The target was a lipocalin-like domain-containing protein from Gammaproteobacteria.

Target sequence: MKKYISVIALLLLLSGCADPLPEDKLSYVGEWQSKEMGLLILADGTVAYKRLKGGATTSVNGPLKEFVGDDFVVGFLFMATTFVVSESPHEVDGVWLMTVDGVKLIRVSD

Starting binder sequence: QTFRLLLYDNNTGFGFYITITNNDAIVEAMARRLGLNLSEEEIEETMYRIMLITWREQKRQVRAMRAAQQ

Folding the sequences together gives this model.
């Protein structure tokens, strides 16, 4: 019954490695959407993601671990996934855009 | 049918996970049980609506967990 408490305590120590985004990557912060993908990136390094592709829905929640160029890695230790950013955040006529894993996203307002 | 990899705290729900769900088979099975004849286009549109609903809930849960932390 209490076996999960010890595993959870260890994972809390590991998951506490999320760092705030560096200043030159603050443009990534926000909620980004298309018809098939939602991506939420918070300044404290929290990432949420959901995508419908090919009849399957993939969801990811986790800490932003690092940037590799414009790409970013979500996860910790050996358990991570990379989001490929072919068009980093940029503004066109007041609309912020980013392309992630080949999907064009628009930053939305609450 | 659903794969879920979980590394998180049961009390706070914080951690890292990836979930993959095959929604087309689920929508087809539910439609047959309810006596509905859905086209492939209607199944796809239902999957998009389910994705949007679950995405809204996922965002709410993430924001609620952050609000509980100092």
């Amino acid at each position: 019954m209490k076996k999960y408490i010890s595993v959870i305590a260890l994972l809390l120590l590991l998951s506490g490695c999320a760092d705030p985004l560096p200043e030159d990557k603050l443009s990534y912060v926000g909620e980004w959407q298309s018809k098939e993908m939602g991506l939420l990136i918070l300044a404290d390094g929290t990432v949420a993601y959901k995508r419908l592709k090919g009849g399957a829905t993939t969801s990811v929640n986790g800490p932003l671990k690092e940037f590799v160029g414009d790409d970013f890695v979500v996860g910790f230790l050996f358990m991570a996934t990379t989001f490929v950013v072919s068009e980093s955040p940029h503004e066109v006529d007041g609309v912020w855009l980013m392309t992630v894993d080949g999907v064009k996203l628009i930053r939305v307002s609450d | 049918q659903t794969f879920r990899l979980l590394l998180y705290d049961n009390n706070t729900g914080f951690g890292f996970y990836i979930t993959i769900t095959n929604n087309d088979a689920i929508v087809e099975a539910m439609a047959r049980r309810l006596g509905l004849n859905l086209s492939e286009e209607e199944i796809e549109e239902t999957m998009y609506r389910i994705m949007l609903i679950t995405w809204r809930e996922q965002k709410r849960q993430v924001r609620a967990m952050r609000a509980a932390q100092q």

All structures and outcomes here were computed rather than measured, and real binding may differ from these predictions.

The first design made the replacement Phe16Glu on the binder's second strand, where phenylalanine lay against the target's Gly62, Val74, Gly75, Phe76, Met79 and Ala80. It ranked worse than the start, which remained the running best. Glutamate touched only target Asn61, probably because a charged side chain suited that greasy patch poorly.

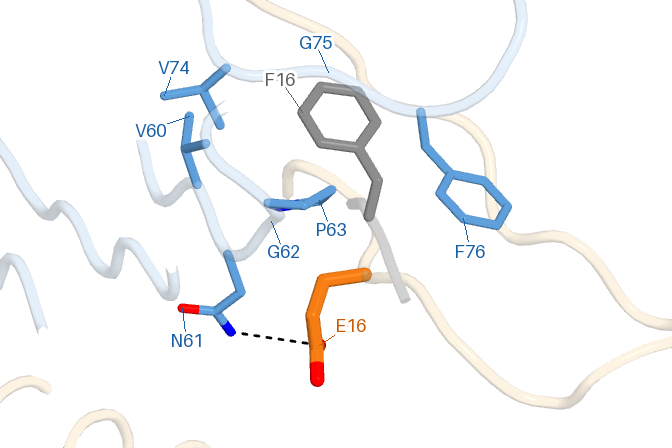
Binder Phe16Glu, with the old side chain gray, the new one orange, and target residues including Asn61, Val74 and Phe76 blue. Throughout, dashed lines are the polar contacts of just the one model drawn; only those that persist from model to model count as bonds in the text.

Val62Met, on the binder's second helix, replaced a valine that grazed target Leu40, Leu42, Thr46, Ala48 and Asn61. The ranking hardly moved, so valine stayed. The longer methionine settled against all of these but Asn61, yet the closer fit apparently added little.

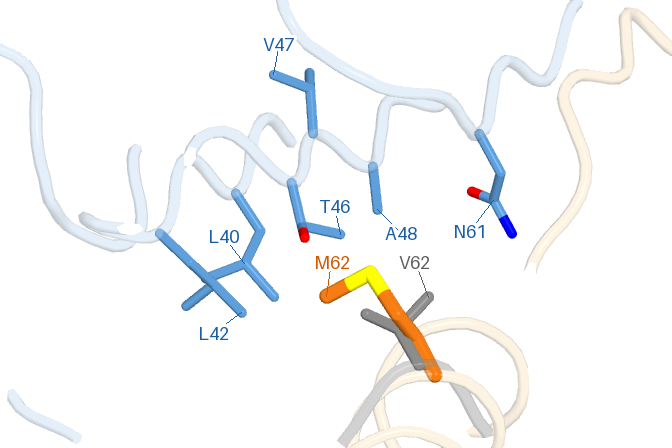
Binder Val62Met beside target Leu40, Leu42, Thr46 and Ala48.

Asn10Pro changed a binder loop residue with no lasting hold on the target. This design ranked about level and was set aside. Proline made no regular contact either, suggesting that the position mattered little to the interface.

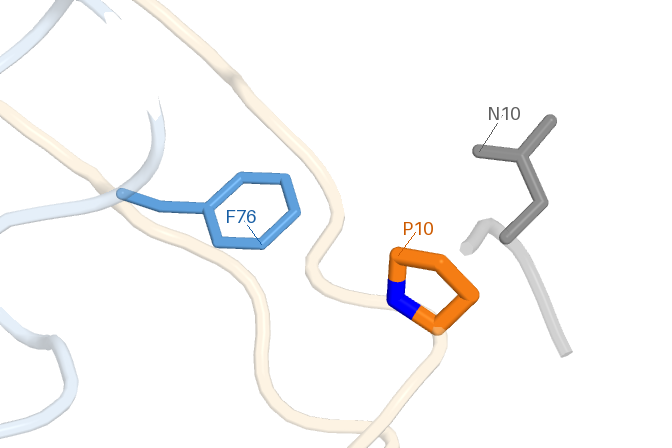
Binder Asn10Pro with target Phe76, the old binder overlaid on the new pose.

Back on the second helix, Arg66Phe replaced an arginine that rested on target Leu42 and formed a salt bridge with Asp44. There was no appreciable change, and arginine was retained. Phenylalanine kept both neighbours without the bridge, while binder Phe16 picked up target Pro63. Nonpolar contact may have offset the lost charge pair.

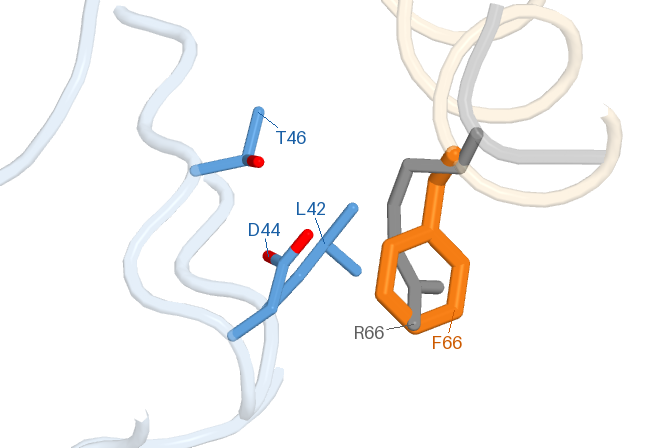
Binder Arg66Phe near target Leu42, Asp44 and Thr46.

Tyr48Arg, on the same helix, removed a ring that leaned on target Lys35, Glu36 and Leu52. It ranked much like the start and was dropped. Arginine only brushed Lys35 and Leu52, so the ring's packing seemed dispensable.

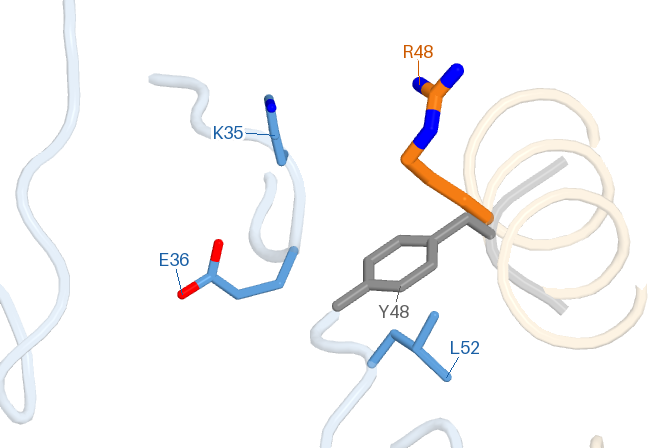
Binder Tyr48Arg with target Lys35, Glu36 and Leu52.

The next design combined Phe14Val on the second strand, Asp24Val on the first helix and Val62Lys on the second. Binder Phe14 had no consistent target contact, Asp24 skimmed target Gly55, and Val62 lay lightly on the surface around target Leu40. The predicted loss was large, and none was kept. The binder could not be placed reliably. A lysine near the target's leucines may have been costly, but no single replacement could be blamed.

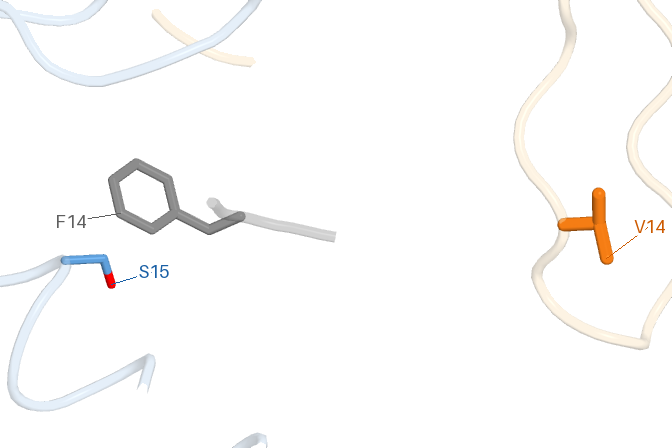
Binder Phe14Val with target Ser15, the variant overlaid on the earlier design's pose.

Tyr8Met, Thr19Ser and Trp55Glu also came together. On the binder's first strand, Tyr8 had no regular partner; on its second, Thr19 paired backbones with target Ser59; and on its second helix, Trp55 covered target Gly38 to Leu40 and Ala48 to Lys50. The design ranked far worse and was discarded. No dependable pose emerged. Trading a broad aromatic ring for a charge was a plausible cause, though it was not tested alone.

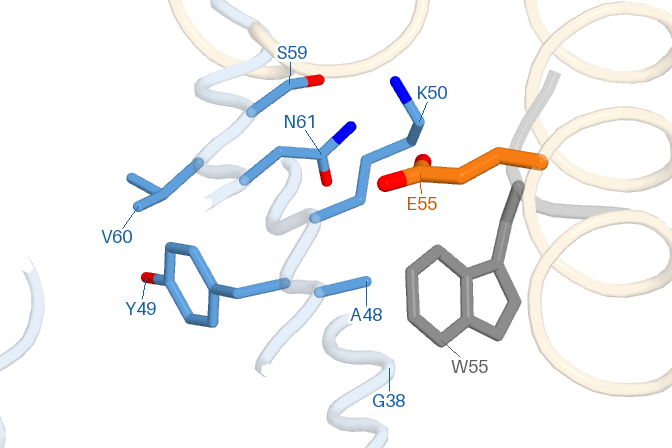
Binder Trp55Glu near target Gly38, Ala48, Tyr49 and Lys50, the variant overlaid on the earlier design's pose.

Asn23Leu, on the binder's first helix, replaced an asparagine that hydrogen-bonded to target Thr57 and, backbone to backbone, to Gly55. It brought a large predicted gain and became the running best. Leucine preserved the backbone bond and nestled against Thr57. Elsewhere, binder Lys59 reached target Leu40, and binder Gln58 stopped packing against target Lys50. Threonine carries a methyl group as well as a hydroxyl, and here a nonpolar partner seemed to suit it better.

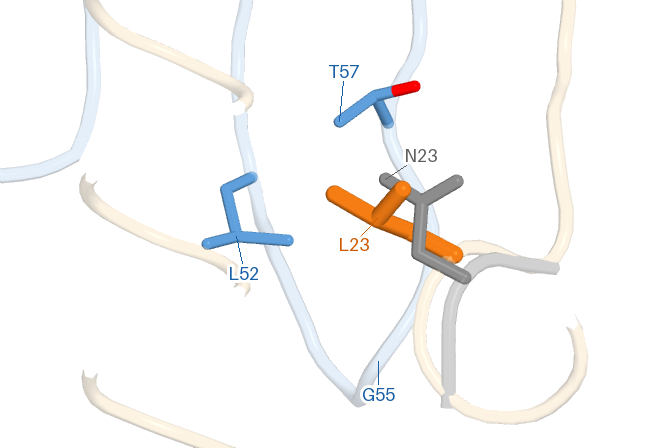
Binder Asn23Leu among target Leu52, Gly55 and Thr57.

With Leu23 in place, Met47Glu altered a second-helix methionine lying on target Leu52 and Gly55. The ranking held steady, and methionine stayed. Glutamate scarcely reached either residue, and binder Tyr48 lost some packing, while binder Arg66 gained contact with target Leu42 and Asp44. These shifts may have balanced out.

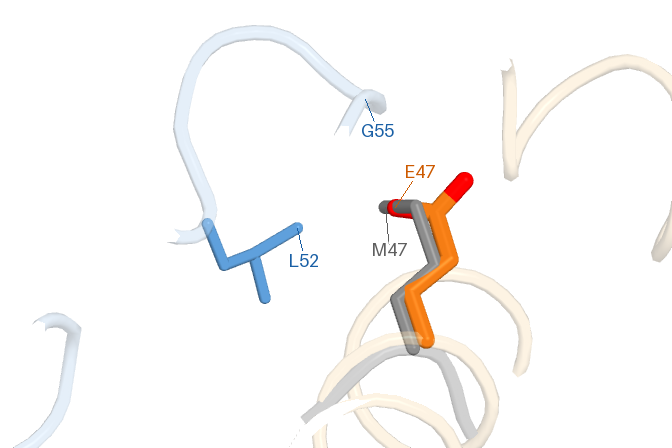
Binder Met47Glu beside target Leu52 and Gly55.

Phe14Tyr added a hydroxyl to a binder ring that, in the running best, touched target Ala18. Neither gain nor loss followed, so it was not adopted. Tyrosine kept that contact, and although binder Lys59 left target Leu40, the two rings appeared interchangeable.

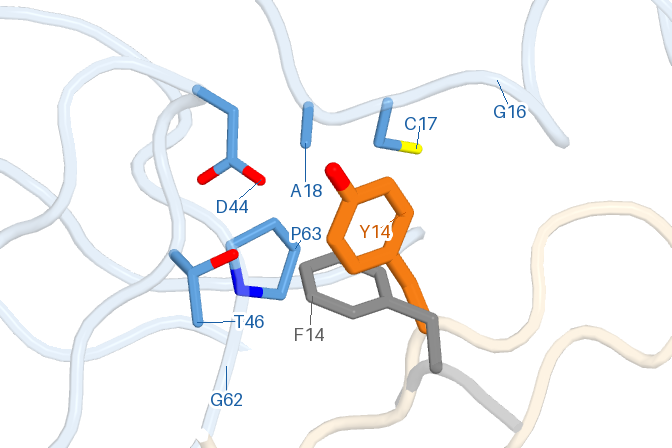
Binder Phe14Tyr near target Cys17, Ala18 and Pro63.

Gln58Tyr replaced a second-helix glutamine that hydrogen-bonded to target Lys50 and Asn61 and to the backbone of Tyr49 and Val60. This design ranked far worse, leaving the running best unchanged. Tyrosine bonded only to the backbone of Val60 and Asn61, while binder Ile18 lost target Val60 and binder Lys59 lost target Leu40. Glutamine's slim amide both donates and accepts hydrogen bonds, and the bulky ring probably could not reproduce that network.

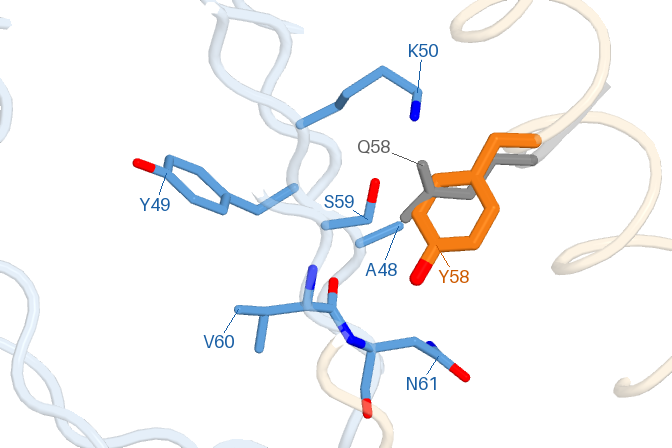
Binder Gln58Tyr among target Tyr49, Lys50, Val60 and Asn61.

Another design joined Phe16Leu, Thr19Glu and Asp24Arg. Binder Phe16 was spread over the target patch around Val74, Phe76 and Met79, Thr19 paired backbones with target Ser59, and Asp24 both touched and backbone-bonded target Gly55. The combination ranked better, and all three were carried forward. Leucine covered just target Gly75 and Met79, while the other two kept their predecessors' contacts. Packing against target Asn61 passed from binder Tyr17 to Val62, and binder Met47 left target Leu52. These contacts did not explain the gain or single out its source.

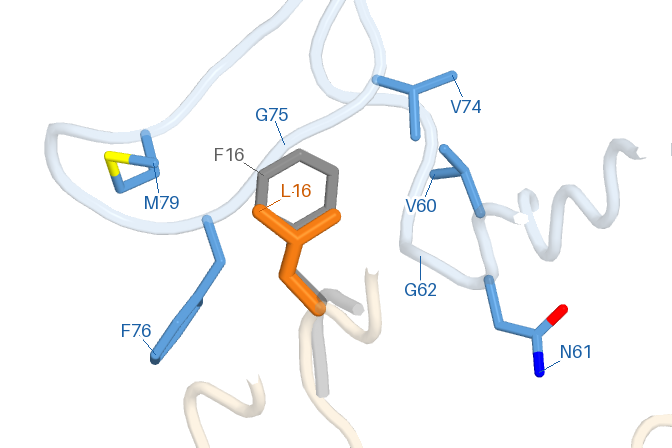
Binder Phe16Leu with target Val74, Gly75, Phe76 and Met79.

On the binder's first strand, Leu5Ile changed a leucine that now only grazed target Met79. It came out level with the new running best and was not kept. Isoleucine had no persistent contact, but there had presumably been little to lose.

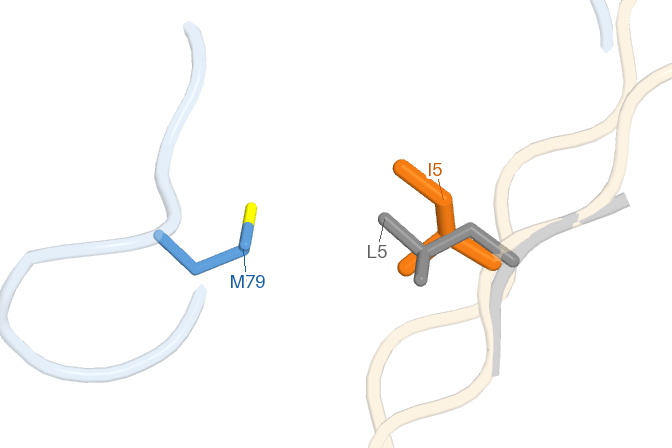
Binder Leu5Ile with target Met79.

Tyr17His replaced a second-strand residue whose backbone hydrogen-bonded to that of target Asn61. The ranking was essentially unchanged, and tyrosine remained. Histidine maintained the bond, and binder Leu7 gained target Phe78. A link through the main chain likely depended little on which ring was attached.

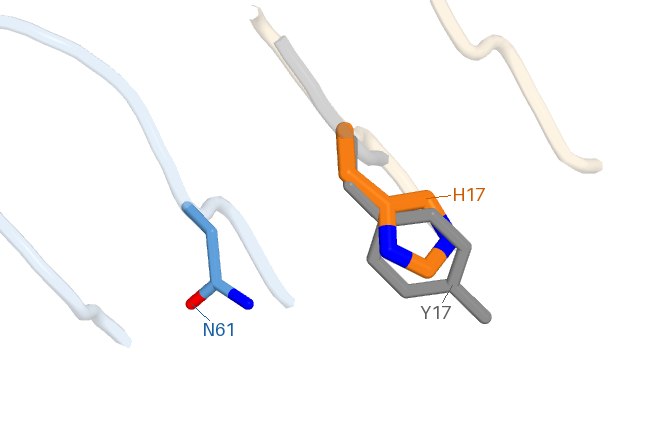
Binder Tyr17His beside target Asn61.

Leu7Trp enlarged a first-strand side chain that sat against target Met79. This made no real difference to the ranking, so leucine stayed. Tryptophan met target Phe76 instead, apparently exchanging one hydrophobic contact for a comparable one.

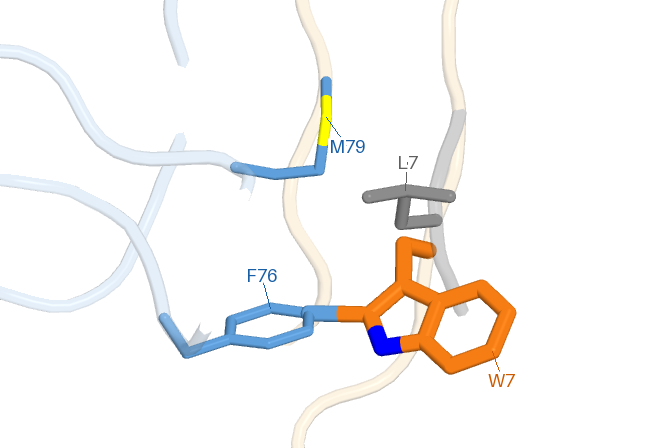
Binder Leu7Trp near target Phe76 and Met79.

Leu16Glu and Ile20Leu on the second strand were then tried with Tyr48Trp. Binder Leu16 had contacted target Gly75 and Met79, Ile20 had brushed target Thr57 and Thr58, and Tyr48 had rested on target Lys35, Glu36 and Leu52. The result was a predicted loss, and the running best stood. Glutamate shifted to target Gly62 and Pro63, the new leucine stayed in faint contact, and tryptophan held only Lys35, adding a hydrogen bond to its backbone. Some packing elsewhere also disappeared. The first design made the charge at position 16 a likely contributor, though this combination did not isolate it.

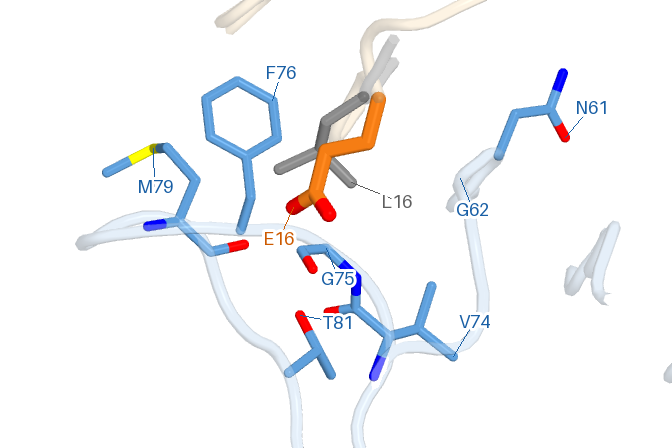
Binder Leu16Glu with target Gly62, Gly75, Phe76 and Met79.

Glu19Gln took the charge off the binder residue that paired backbones with target Ser59. The design ranked about the same, and glutamate was retained. The pairing survived, and binder Phe14 gained target Thr46, so the backbone seemed to matter more here than the charge.

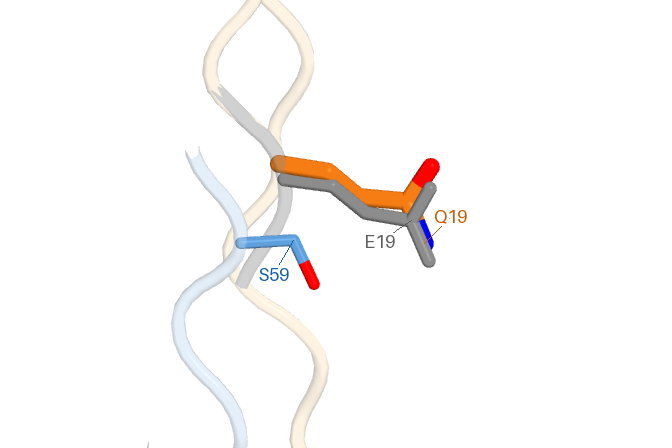
Binder Glu19Gln beside target Ser59.

Phe14Glu replaced the second-strand ring that by now lay against target Pro63. It ranked better and became the running best. Glutamate contacted target Cys17 and Phe76, while binder Leu7 gained target Phe78 and binder Leu16 gained target Phe76. No salt bridge appeared, so the benefit may have come from the neighbouring leucines fitting more closely against the target's aromatic rings.

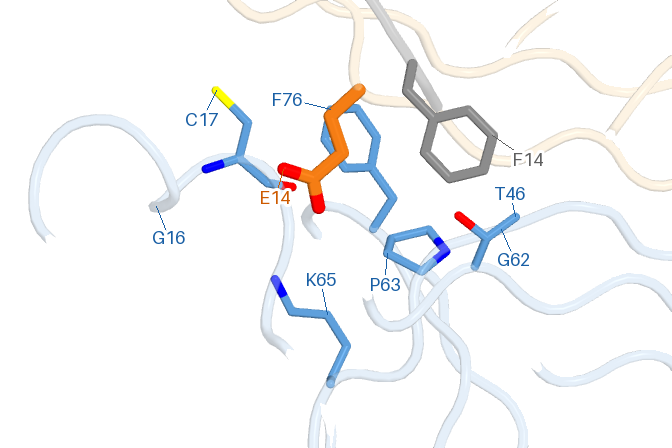
Binder Phe14Glu among target Cys17, Pro63, Lys65 and Phe76.

That design was the best overall. Carrying Phe14Glu, Phe16Leu, Thr19Glu, Asn23Leu and Asp24Arg, it ranked far better than the start, and its interface was predicted with confidence.

Final binder sequence: QTFRLLLYDNNTGEGLYIEITNLRAIVEAMARRLGLNLSEEEIEETMYRIMLITWREQKRQVRAMRAAQQ

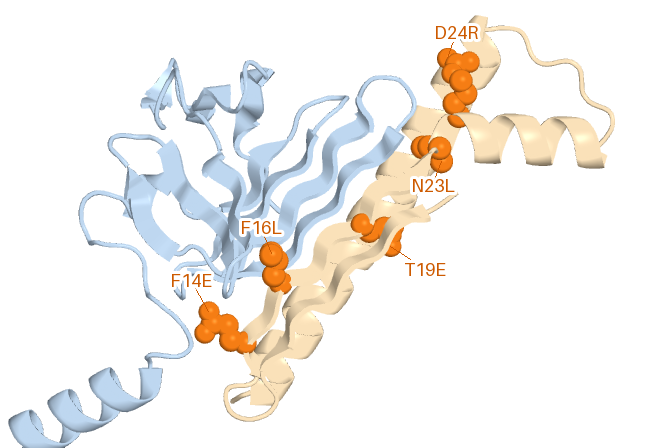
The whole final complex, with the target pale blue, the binder pale orange, and side chains that differ from the start as orange spheres.

So what did this target want? The predictions favored a binder whose backbone at positions 17, 19 and 21 paired with target Asn61, Ser59 and Thr57, continuing through positions 23 and 24 to target Gly55. Beside that seam, they favored leucine over asparagine at binder position 23, against target Thr57. They also favored hydrophobic side chains at binder positions 7 and 16, facing the target's Phe76 and Met79, with glutamate preferred to phenylalanine nearby at 14.

On the binder's second helix, the favored designs kept glutamine at 58 for hydrogen bonds to target Tyr49 and Asn61, and a broad tryptophan at 55, though the evidence for the latter was indirect. Binder Met51 added packing, and Lys59 and Arg63 formed salt bridges with target Glu31, but these were never varied. Binder positions 47, 48, 62 and 66 each tolerated a lone replacement. The predictions argued against glutamate at 16, a bulky ring at 58 and, less certainly, a charge at 55 or 62.